A valine on a helix of dihydroneopterin triphosphate diphosphatase, from Pseudomonadota, offers its nonpolar side chain at the heart of this site, where all three CDR loops of the starting nanobody meet it. Target and binder are modeled together, so every structure and outcome here is predicted rather than measured.

Target sequence: MPELHANTARLHTLFKRPESVLVVVYTVDLDVLLLCRREPAGFWQSVTGSLESGERPGAAARRELLEETGIDAEVTDHSTSRSFPIRSIWRKRYAPGVTDNLEHEFSVQLPQRCSVRLNPSEHAQYCWLPMVEAIARVSSHTNRAALQSILKAEG

Starting nanobody: EVQLVESGGGLVQPGGSLTLSCAASGFAFSLNLMAWYRQAPGKKRELVAYITPEGKTLYMKSVKGRFTISRDNAKNSVYLQMNSLRAEDTAVYYCAALDFALPVFYWGQGTLVTVSS

The predicted pose of the binder on its target:
Amino acid sequence: MPELHANTARLHTLFKRPESVLVVVYTVDLDVLLLCRREPAGFWQSVTGSLESGERPGAAARRELLEETGIDAEVTDHSTSRSFPIRSIWRKRYAPGVTDNLEHEFSVQLPQRCSVRLNPSEHAQYCWLPMVEAIARVSSHTNRAALQSILKAEG
Amino acid sequence: EVQLVESGGGLVQPGGSLTLSCAASGFAFSLNLMAWYRQAPGKKRELVAYITPEGKTLYMKSVKGRFTISRDNAKNSVYLQMNSLRAEDTAVYYCAALDFALPVFYWGQGTLVTVSS
């Protein structure tokens, strides 16, 4: 039955994994990096992306950080994951019947703001904001929860 | 209706002091982060200081050591003590509240502080 397994594997590679990472990038002064998605317009977020086949969350966090921002840094694993319903605008990116995504929380603390090299196919712009403003700006409630958790621990 | 009303602004000499006050109503004051922002002519509104419901504070670098934010939950009030004032502190100062649940910022009308000889 190799063709059945190959077809199943190819089906999985055509769809996103419903498991992702969130990487909050912030500074010692609690400035937060936010990225604006190309689609939908006005969607602001921390670094995020789905795990690749066979990838562990920590490896995905470091890979997504580098790919989306050009920052090559060790990530801190918060040992926290949150499930959320996949928005209808993205549901077609996942296999039929998939409704929820599991998101693993990470962060990177930098000594100061830095310039960012965006992946222009994914994000249109970025900004650095004070933590309290970033909490208000992010579109995702799990992203907001991650920011609030950092504020409570550091603030 | 949420209201934030600032007071205490005015003209002061360099090196002088002022205390700004913000009286809040229309929300659960003790559960909200309170902040002071300022906007100098021709510049963006910028965060000056905040104080969390738990009493943790943060200050922008240029005011740290000179300004002190505090809150009185019994009076639904937040304060900004400004010492050693400099010309670059001249701005309209705004009281703000962050409602984490929505989230949304609520803004006051502002009070003008002018630091000039």

Numbering is sequential along each chain and follows no antibody scheme. The valine is target V132, covered by binder L33, Y50, L98 and F105. From the framework, binder Y37 hydrogen-bonds to target E133, binder L47 rests on target P130, and binder K61 forms a salt bridge with target D29.

## Round 1: L98V

The swap L98V shortens a CDR3 side chain, and computed binding goes up. Binder L98 lies against target V132, whereas the valine makes no lasting contact and binder F100 reaches that target residue instead. The smaller side chain may let the loop settle differently. V98 is carried forward.

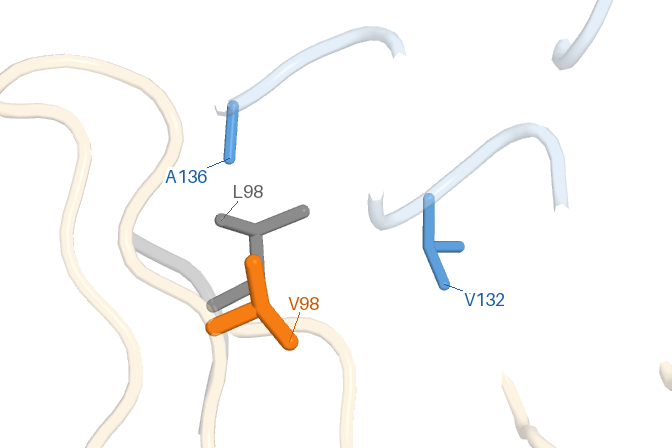
L98V beside target V132 and A136, with the old side chain in gray, the new one in orange and target residues in blue. The close-ups each come from a single predicted structure, whose polar contacts are dashed; the text counts only contacts that most of the models share.

## Round 2: P103G

With P103G in CDR3, computed binding goes down sharply from the best design so far. Binder P103 sits against target A136 and R144, and the glycine variant cannot be placed reliably. Losing the ring removes both contact surface and backbone restraint, either of which may matter in this version of the binder.

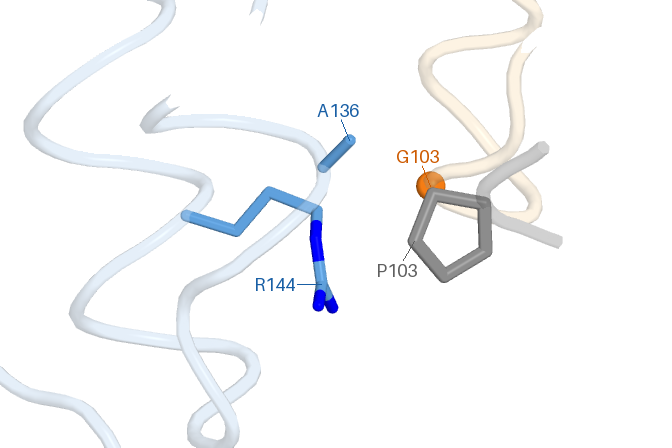
P103G with target A136 and R144.

## Round 3: L33W+Y50L+K56M

L33W+Y50L+K56M, spanning CDR1 and CDR2, sends computed binding far down. Beforehand, binder L33 and Y50 cover target V132, with the tyrosine also reaching target L151, while binder K56 hydrogen-bonds to the backbone of target K152. No dependable complex emerges afterward. Crowding by tryptophan, a lost aromatic ring and a lost hydrogen-bond donor are all possible causes.

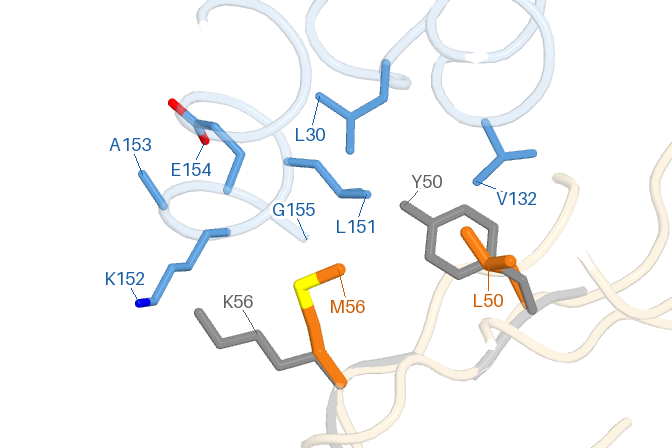
K56M and Y50L laid onto the earlier design's pose, near target V132, L151, K152 and G155.

## Round 4: K56G

On its own, the CDR2 swap K56G brings computed binding down steeply. Binder K56 bonds to the backbone of target K152 and lies along target G155, the last residue of the chain. With glycine, the binder's position becomes uncertain. The lysine's length and amino group probably help secure the end of the target's final helix.

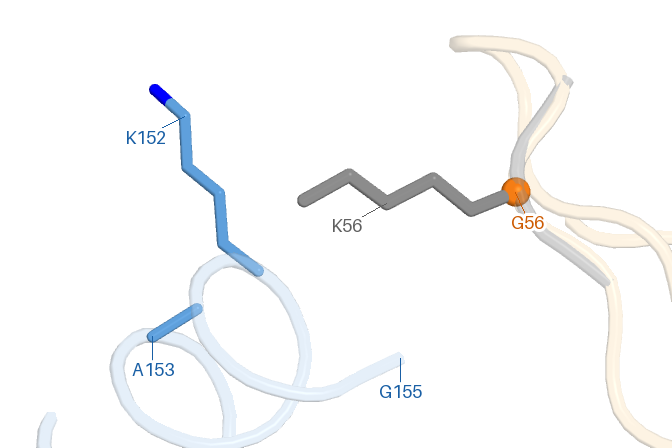
K56G laid onto the earlier design's pose, with target K152, A153 and G155.

## Round 5: K56G+A101R+P103L

Under K56G+A101R+P103L, computed binding goes down a long way. Binder A101 in CDR3 has no stable contact to lose, but the other swaps remove the lysine that bonds to target K152 and the proline against target A136 and R144. The model settles on no clear arrangement. K56G is damaging enough alone that the effects of its companions stay hidden.

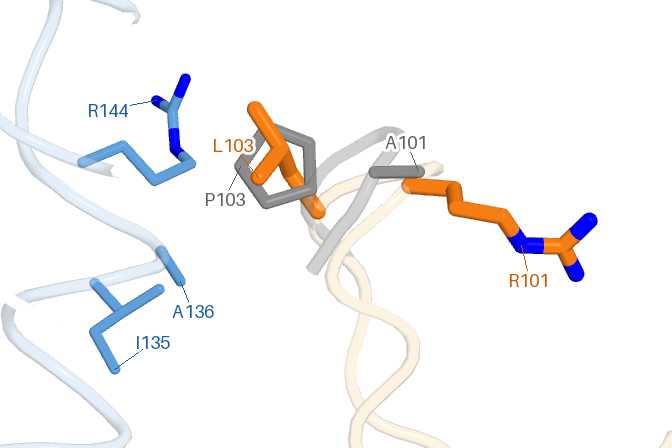
P103L and A101R near target I135, A136 and R144.

## Round 6: K56G+L58F+P103L

The combination K56G+L58F+P103L takes computed binding down heavily. In CDR2, binder F58 keeps the leucine's contact with target L30 and adds target D29, while binder T52 gains target L151. However, binder G56 loses the hydrogen bond and only grazes target G155. Binder L103 retains target R144, but neither it nor binder F105 holds target A136. The added packing apparently cannot cover these losses.

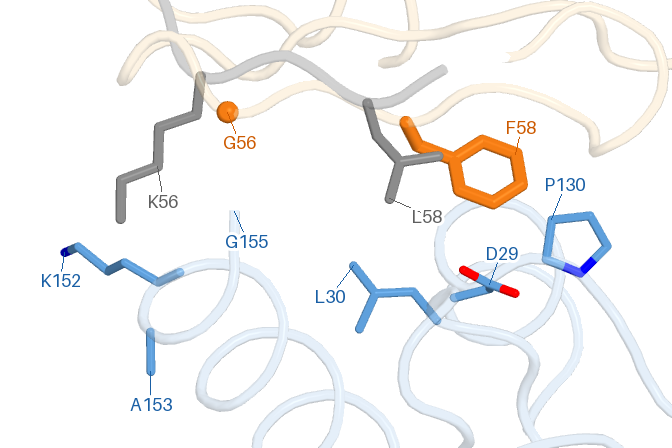
L58F and K56G with target D29, L30, K152 and G155.

## Round 7: Y50F+L58I+P103Y

After Y50F+L58I+P103Y, computed binding is far down. The swaps remove a hydroxyl from the ring on target V132 and L151, move a side-chain branch beside target L30, and put a large aromatic where proline meets target A136 and R144. The resulting complex is too uncertain to show which change is responsible.

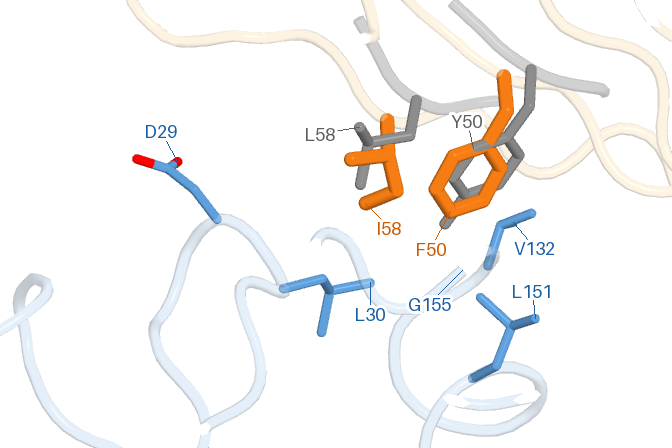
Y50F and L58I near target L30, V132 and L151.

## Round 8: F105Y

F105Y adds a single hydroxyl in CDR3, and computed binding goes down sharply. In the best design so far, binder F105 rests on target E133 and A136, while the tyrosine variant has no trustworthy placement. The ring may occupy a space that accommodates an extra polar group poorly.

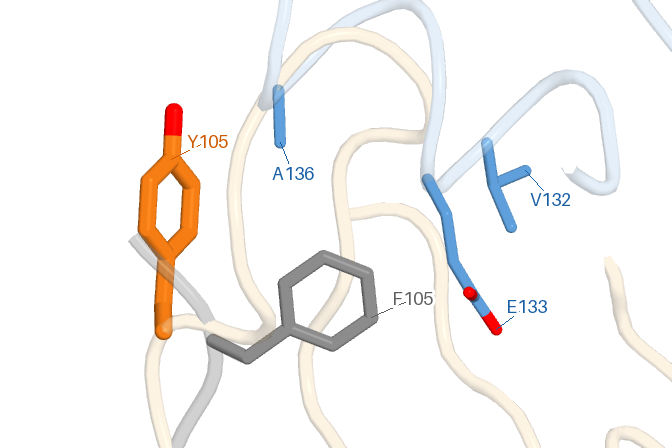
F105Y laid onto the earlier design's pose, with target V132, E133 and A136.

## Round 9: L31D

The CDR1 swap L31D leaves computed binding about level. Neither leucine nor aspartate keeps a steady hold on the target, which probably explains why the new charge is tolerated. Binder F105 regains contact with target V132, without evident benefit. The swap is not kept, so the best design so far still carries only L98V.

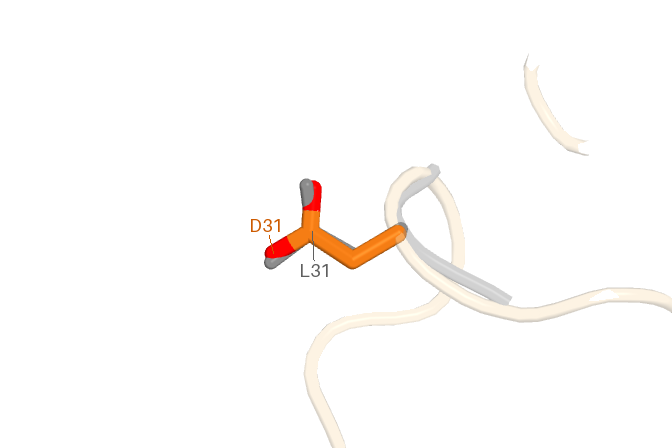
L31D, with no target residue close enough to be drawn.

## Round 10: L58R+V98L+P103G

With L58R+V98L+P103G, computed binding goes up. Where binder L58 meets only target L30, the arginine keeps that contact, lies against target G155 and hydrogen-bonds to the backbones of target V28, E154 and G155. Its long stem and donor-rich tip suit a spot where a loop and the chain's end both present backbone oxygens.

The restored binder L98 covers target V132 and I135. Binder F105 gains target V132 as binder F100 gives it up, and binder G103 only brushes target I135, A136 and R144. Arginine is a plausible source of the gain, since P103G alone is harmful and V98L undoes round 1, but no variant isolates it. All three swaps are carried forward.

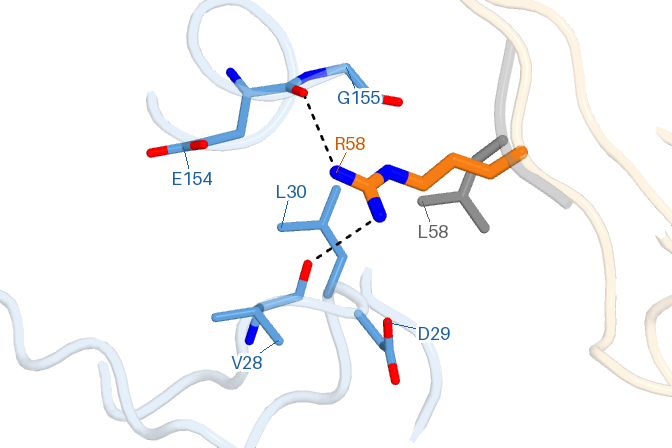
L58R with target V28, D29, L30, E154 and G155.

## Round 11: E54Q+K56N+F100H

E54Q+K56N+F100H drives computed binding far down from the best design so far. In that design, binder E54 only skims target K152, binder K56 bonds to the backbones of target K152 and A153, and binder F100 lies on target I135, Q148 and L151. The variant yields no reliable complex. Asparagine may be too short and histidine too polar, though their effects cannot be separated.

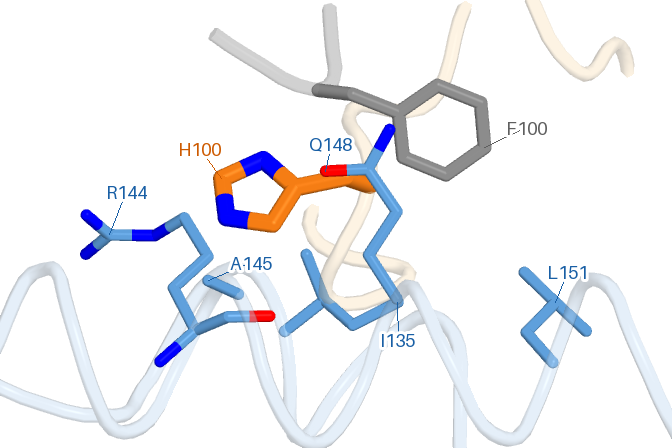
F100H laid onto the earlier design's pose, near target I135, Q148 and L151.

## Round 12: L33K+F100Y+L102G

The swaps L33K+F100Y+L102G pull computed binding down steeply. Lysine brings a charge to the binder position on target V132, and tyrosine adds a hydroxyl to the ring on target I135, Q148 and L151. Binder L102 has only a faint contact with target R144, although glycine could loosen its loop. Added polarity on a largely nonpolar surface is a reasonable suspect, but the variant's position is unresolved.

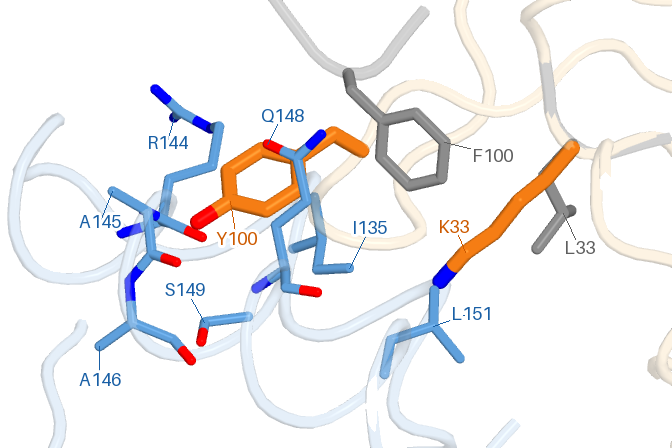
F100Y and L33K laid onto the earlier design's pose, with target I135, Q148 and L151.

## Round 13: G103W

When G103W puts the largest side chain in place of the smallest, computed binding goes down by a wide margin. Binder G103 lightly touches target I135, A136 and R144, and the tryptophan variant finds no convincing fit. The indole may need more room than exists here, or may disturb the shape of CDR3.

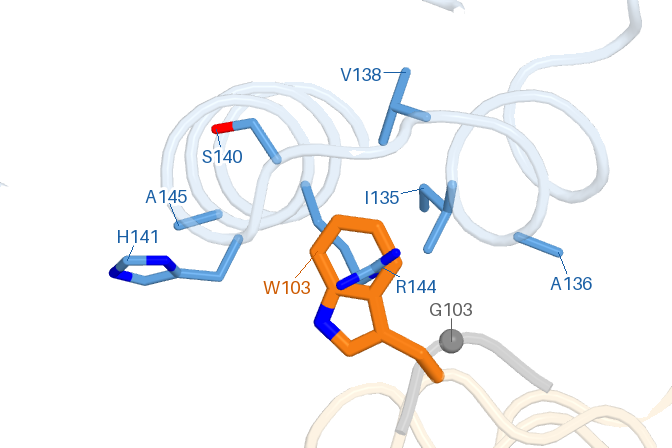
G103W laid onto the earlier design's pose, near target I135, A136, H141 and R144.

## Round 14: T52I+K56L+L98I

With T52I+K56L+L98I, computed binding goes down heavily. Binder I52 turns a marginal contact with target L151 into firm packing. Binder L56 still meets target G155 but cannot bond to the backbones of target K152 and A153. Binder I98 loses target I135 and scarcely reaches target V132, which binder F105 also lets go. Both the missing hydrogen bonds and the thinner cover on the valine may contribute.

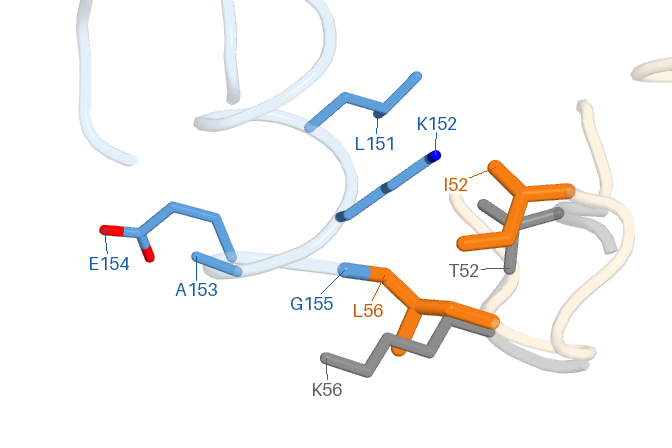
K56L and T52I beside target L151, K152, A153 and G155.

## Round 15: L33F+F100T+F105L

L33F+F100T+F105L redistributes the binder's aromatic rings, and computed binding goes far down. The side chain at binder 33, on target V132, grows, while rings disappear from binder 100, on target I135, Q148 and L151, and binder 105, on target V132, E133 and A136. A poorer shape match is plausible, but the model gives no firm arrangement to confirm it.

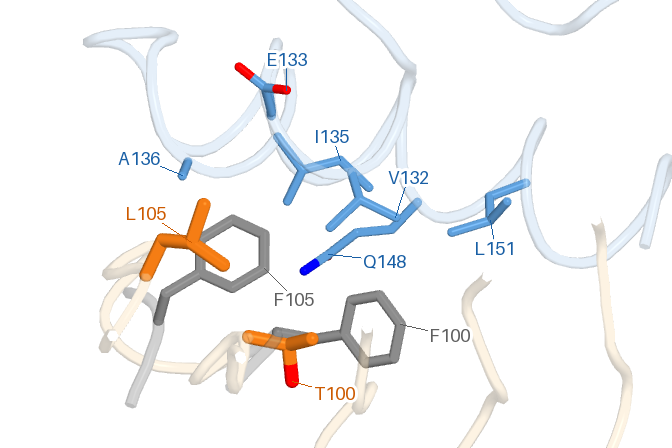
F100T and F105L with target V132, E133, I135, A136, Q148 and L151.

## Round 16: K56G+R58Q+L98I

Following K56G+R58Q+L98I, computed binding is sharply down. Both positively charged binder residues that bond to the target's terminal backbone are replaced, and the side chain on target V132 and I135 changes shape. The variant cannot be positioned with confidence. K56G could account for the drop alone, so this round says little about glutamine or isoleucine.

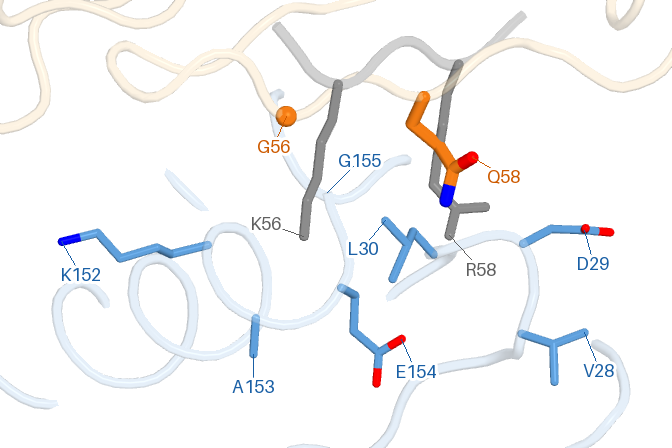
R58Q and K56G near target V28, K152, A153, E154 and G155.

## Round 17: F105Y

Made this time on the round 10 design, F105Y again sends computed binding down steeply. Binder Y105 stays on target A136 and hydrogen-bonds to the backbone of target V132, but loses the phenylalanine's packing against target V132 and E133. The backbone of binder F100 also gains a bond to target Q148. These new bonds apparently do not repay the lost packing and the likely cost of stripping water from the hydroxyl.

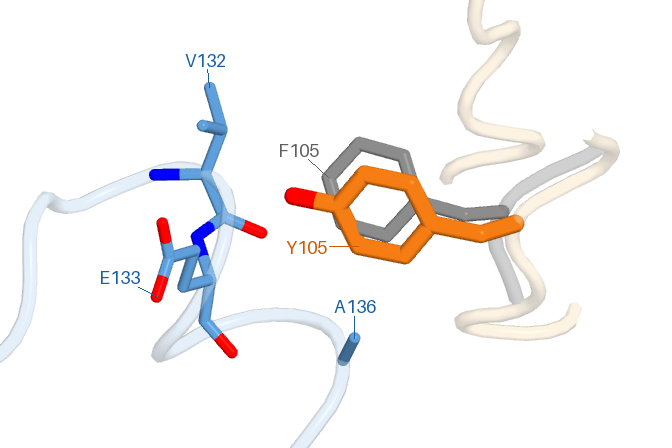
F105Y with target V132, E133 and A136.

## Round 18: L102R

With L102R in CDR3, computed binding is essentially unchanged. Binder L102 only grazes target R144, and the arginine has no persistent target contact, so little seems to be lost or gained. The swap is not kept.

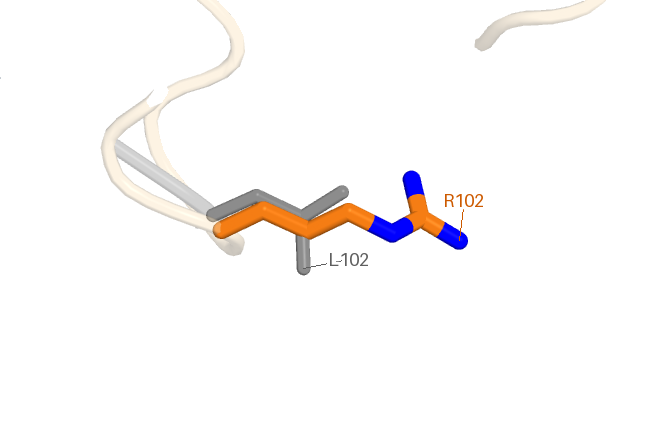
L102R, with no target residue near enough to be drawn.

## What this target wants

The best design overall comes from round 10. It differs from the start by L58R+P103G, since binder position 98 has returned to leucine. Its computed binding is far above that of the start, and its interface is predicted with moderate confidence.

Final nanobody: EVQLVESGGGLVQPGGSLTLSCAASGFAFSLNLMAWYRQAPGKKRELVAYITPEGKTRYMKSVKGRFTISRDNAKNSVYLQMNSLRAEDTAVYYCAALDFALGVFYWGQGTLVTVSS

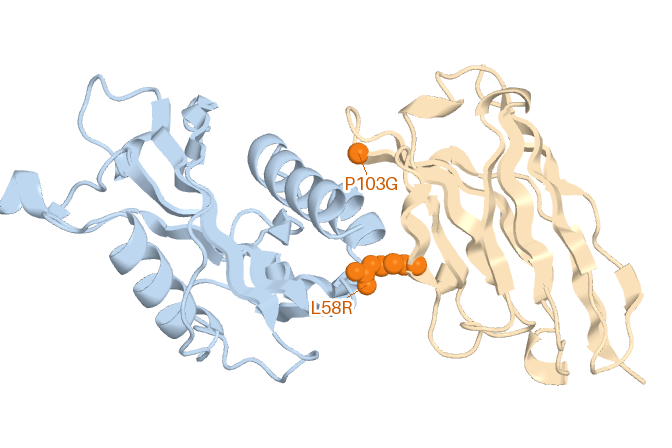
The whole final complex, with the target in pale blue, the binder in pale orange and the side chains that differ from the start as orange spheres.

The predictions favor close-fitting nonpolar and aromatic cover over target V132, I135, A136 and L151, supplied by binder L33, Y50, L98, F100 and F105. The evidence is clearest for phenylalanine at binder 105, where tyrosine lowers computed binding in two backgrounds. Valine and leucine at binder 98 each appear in an improved design, while binder 33, 50 and 100 change only in combinations, leaving their individual preferences less certain.

At the target's C-terminal end, the predictions favor long, positively charged donors that reach backbone oxygens. Binder K56 is supported by a single swap, and binder R58 by its contacts within an improved combination. The framework contacts from binder Y37, L47 and K61 persist in the final design but are never varied.

The models argue against replacing binder K56, adding a hydroxyl at binder 105 or placing a bulky residue at binder 103, where even glycine is tolerated only alongside L58R+V98L. Binder positions 31 and 102 make little or no contact, and each accepts the charged residue tried there with no clear change in computed binding.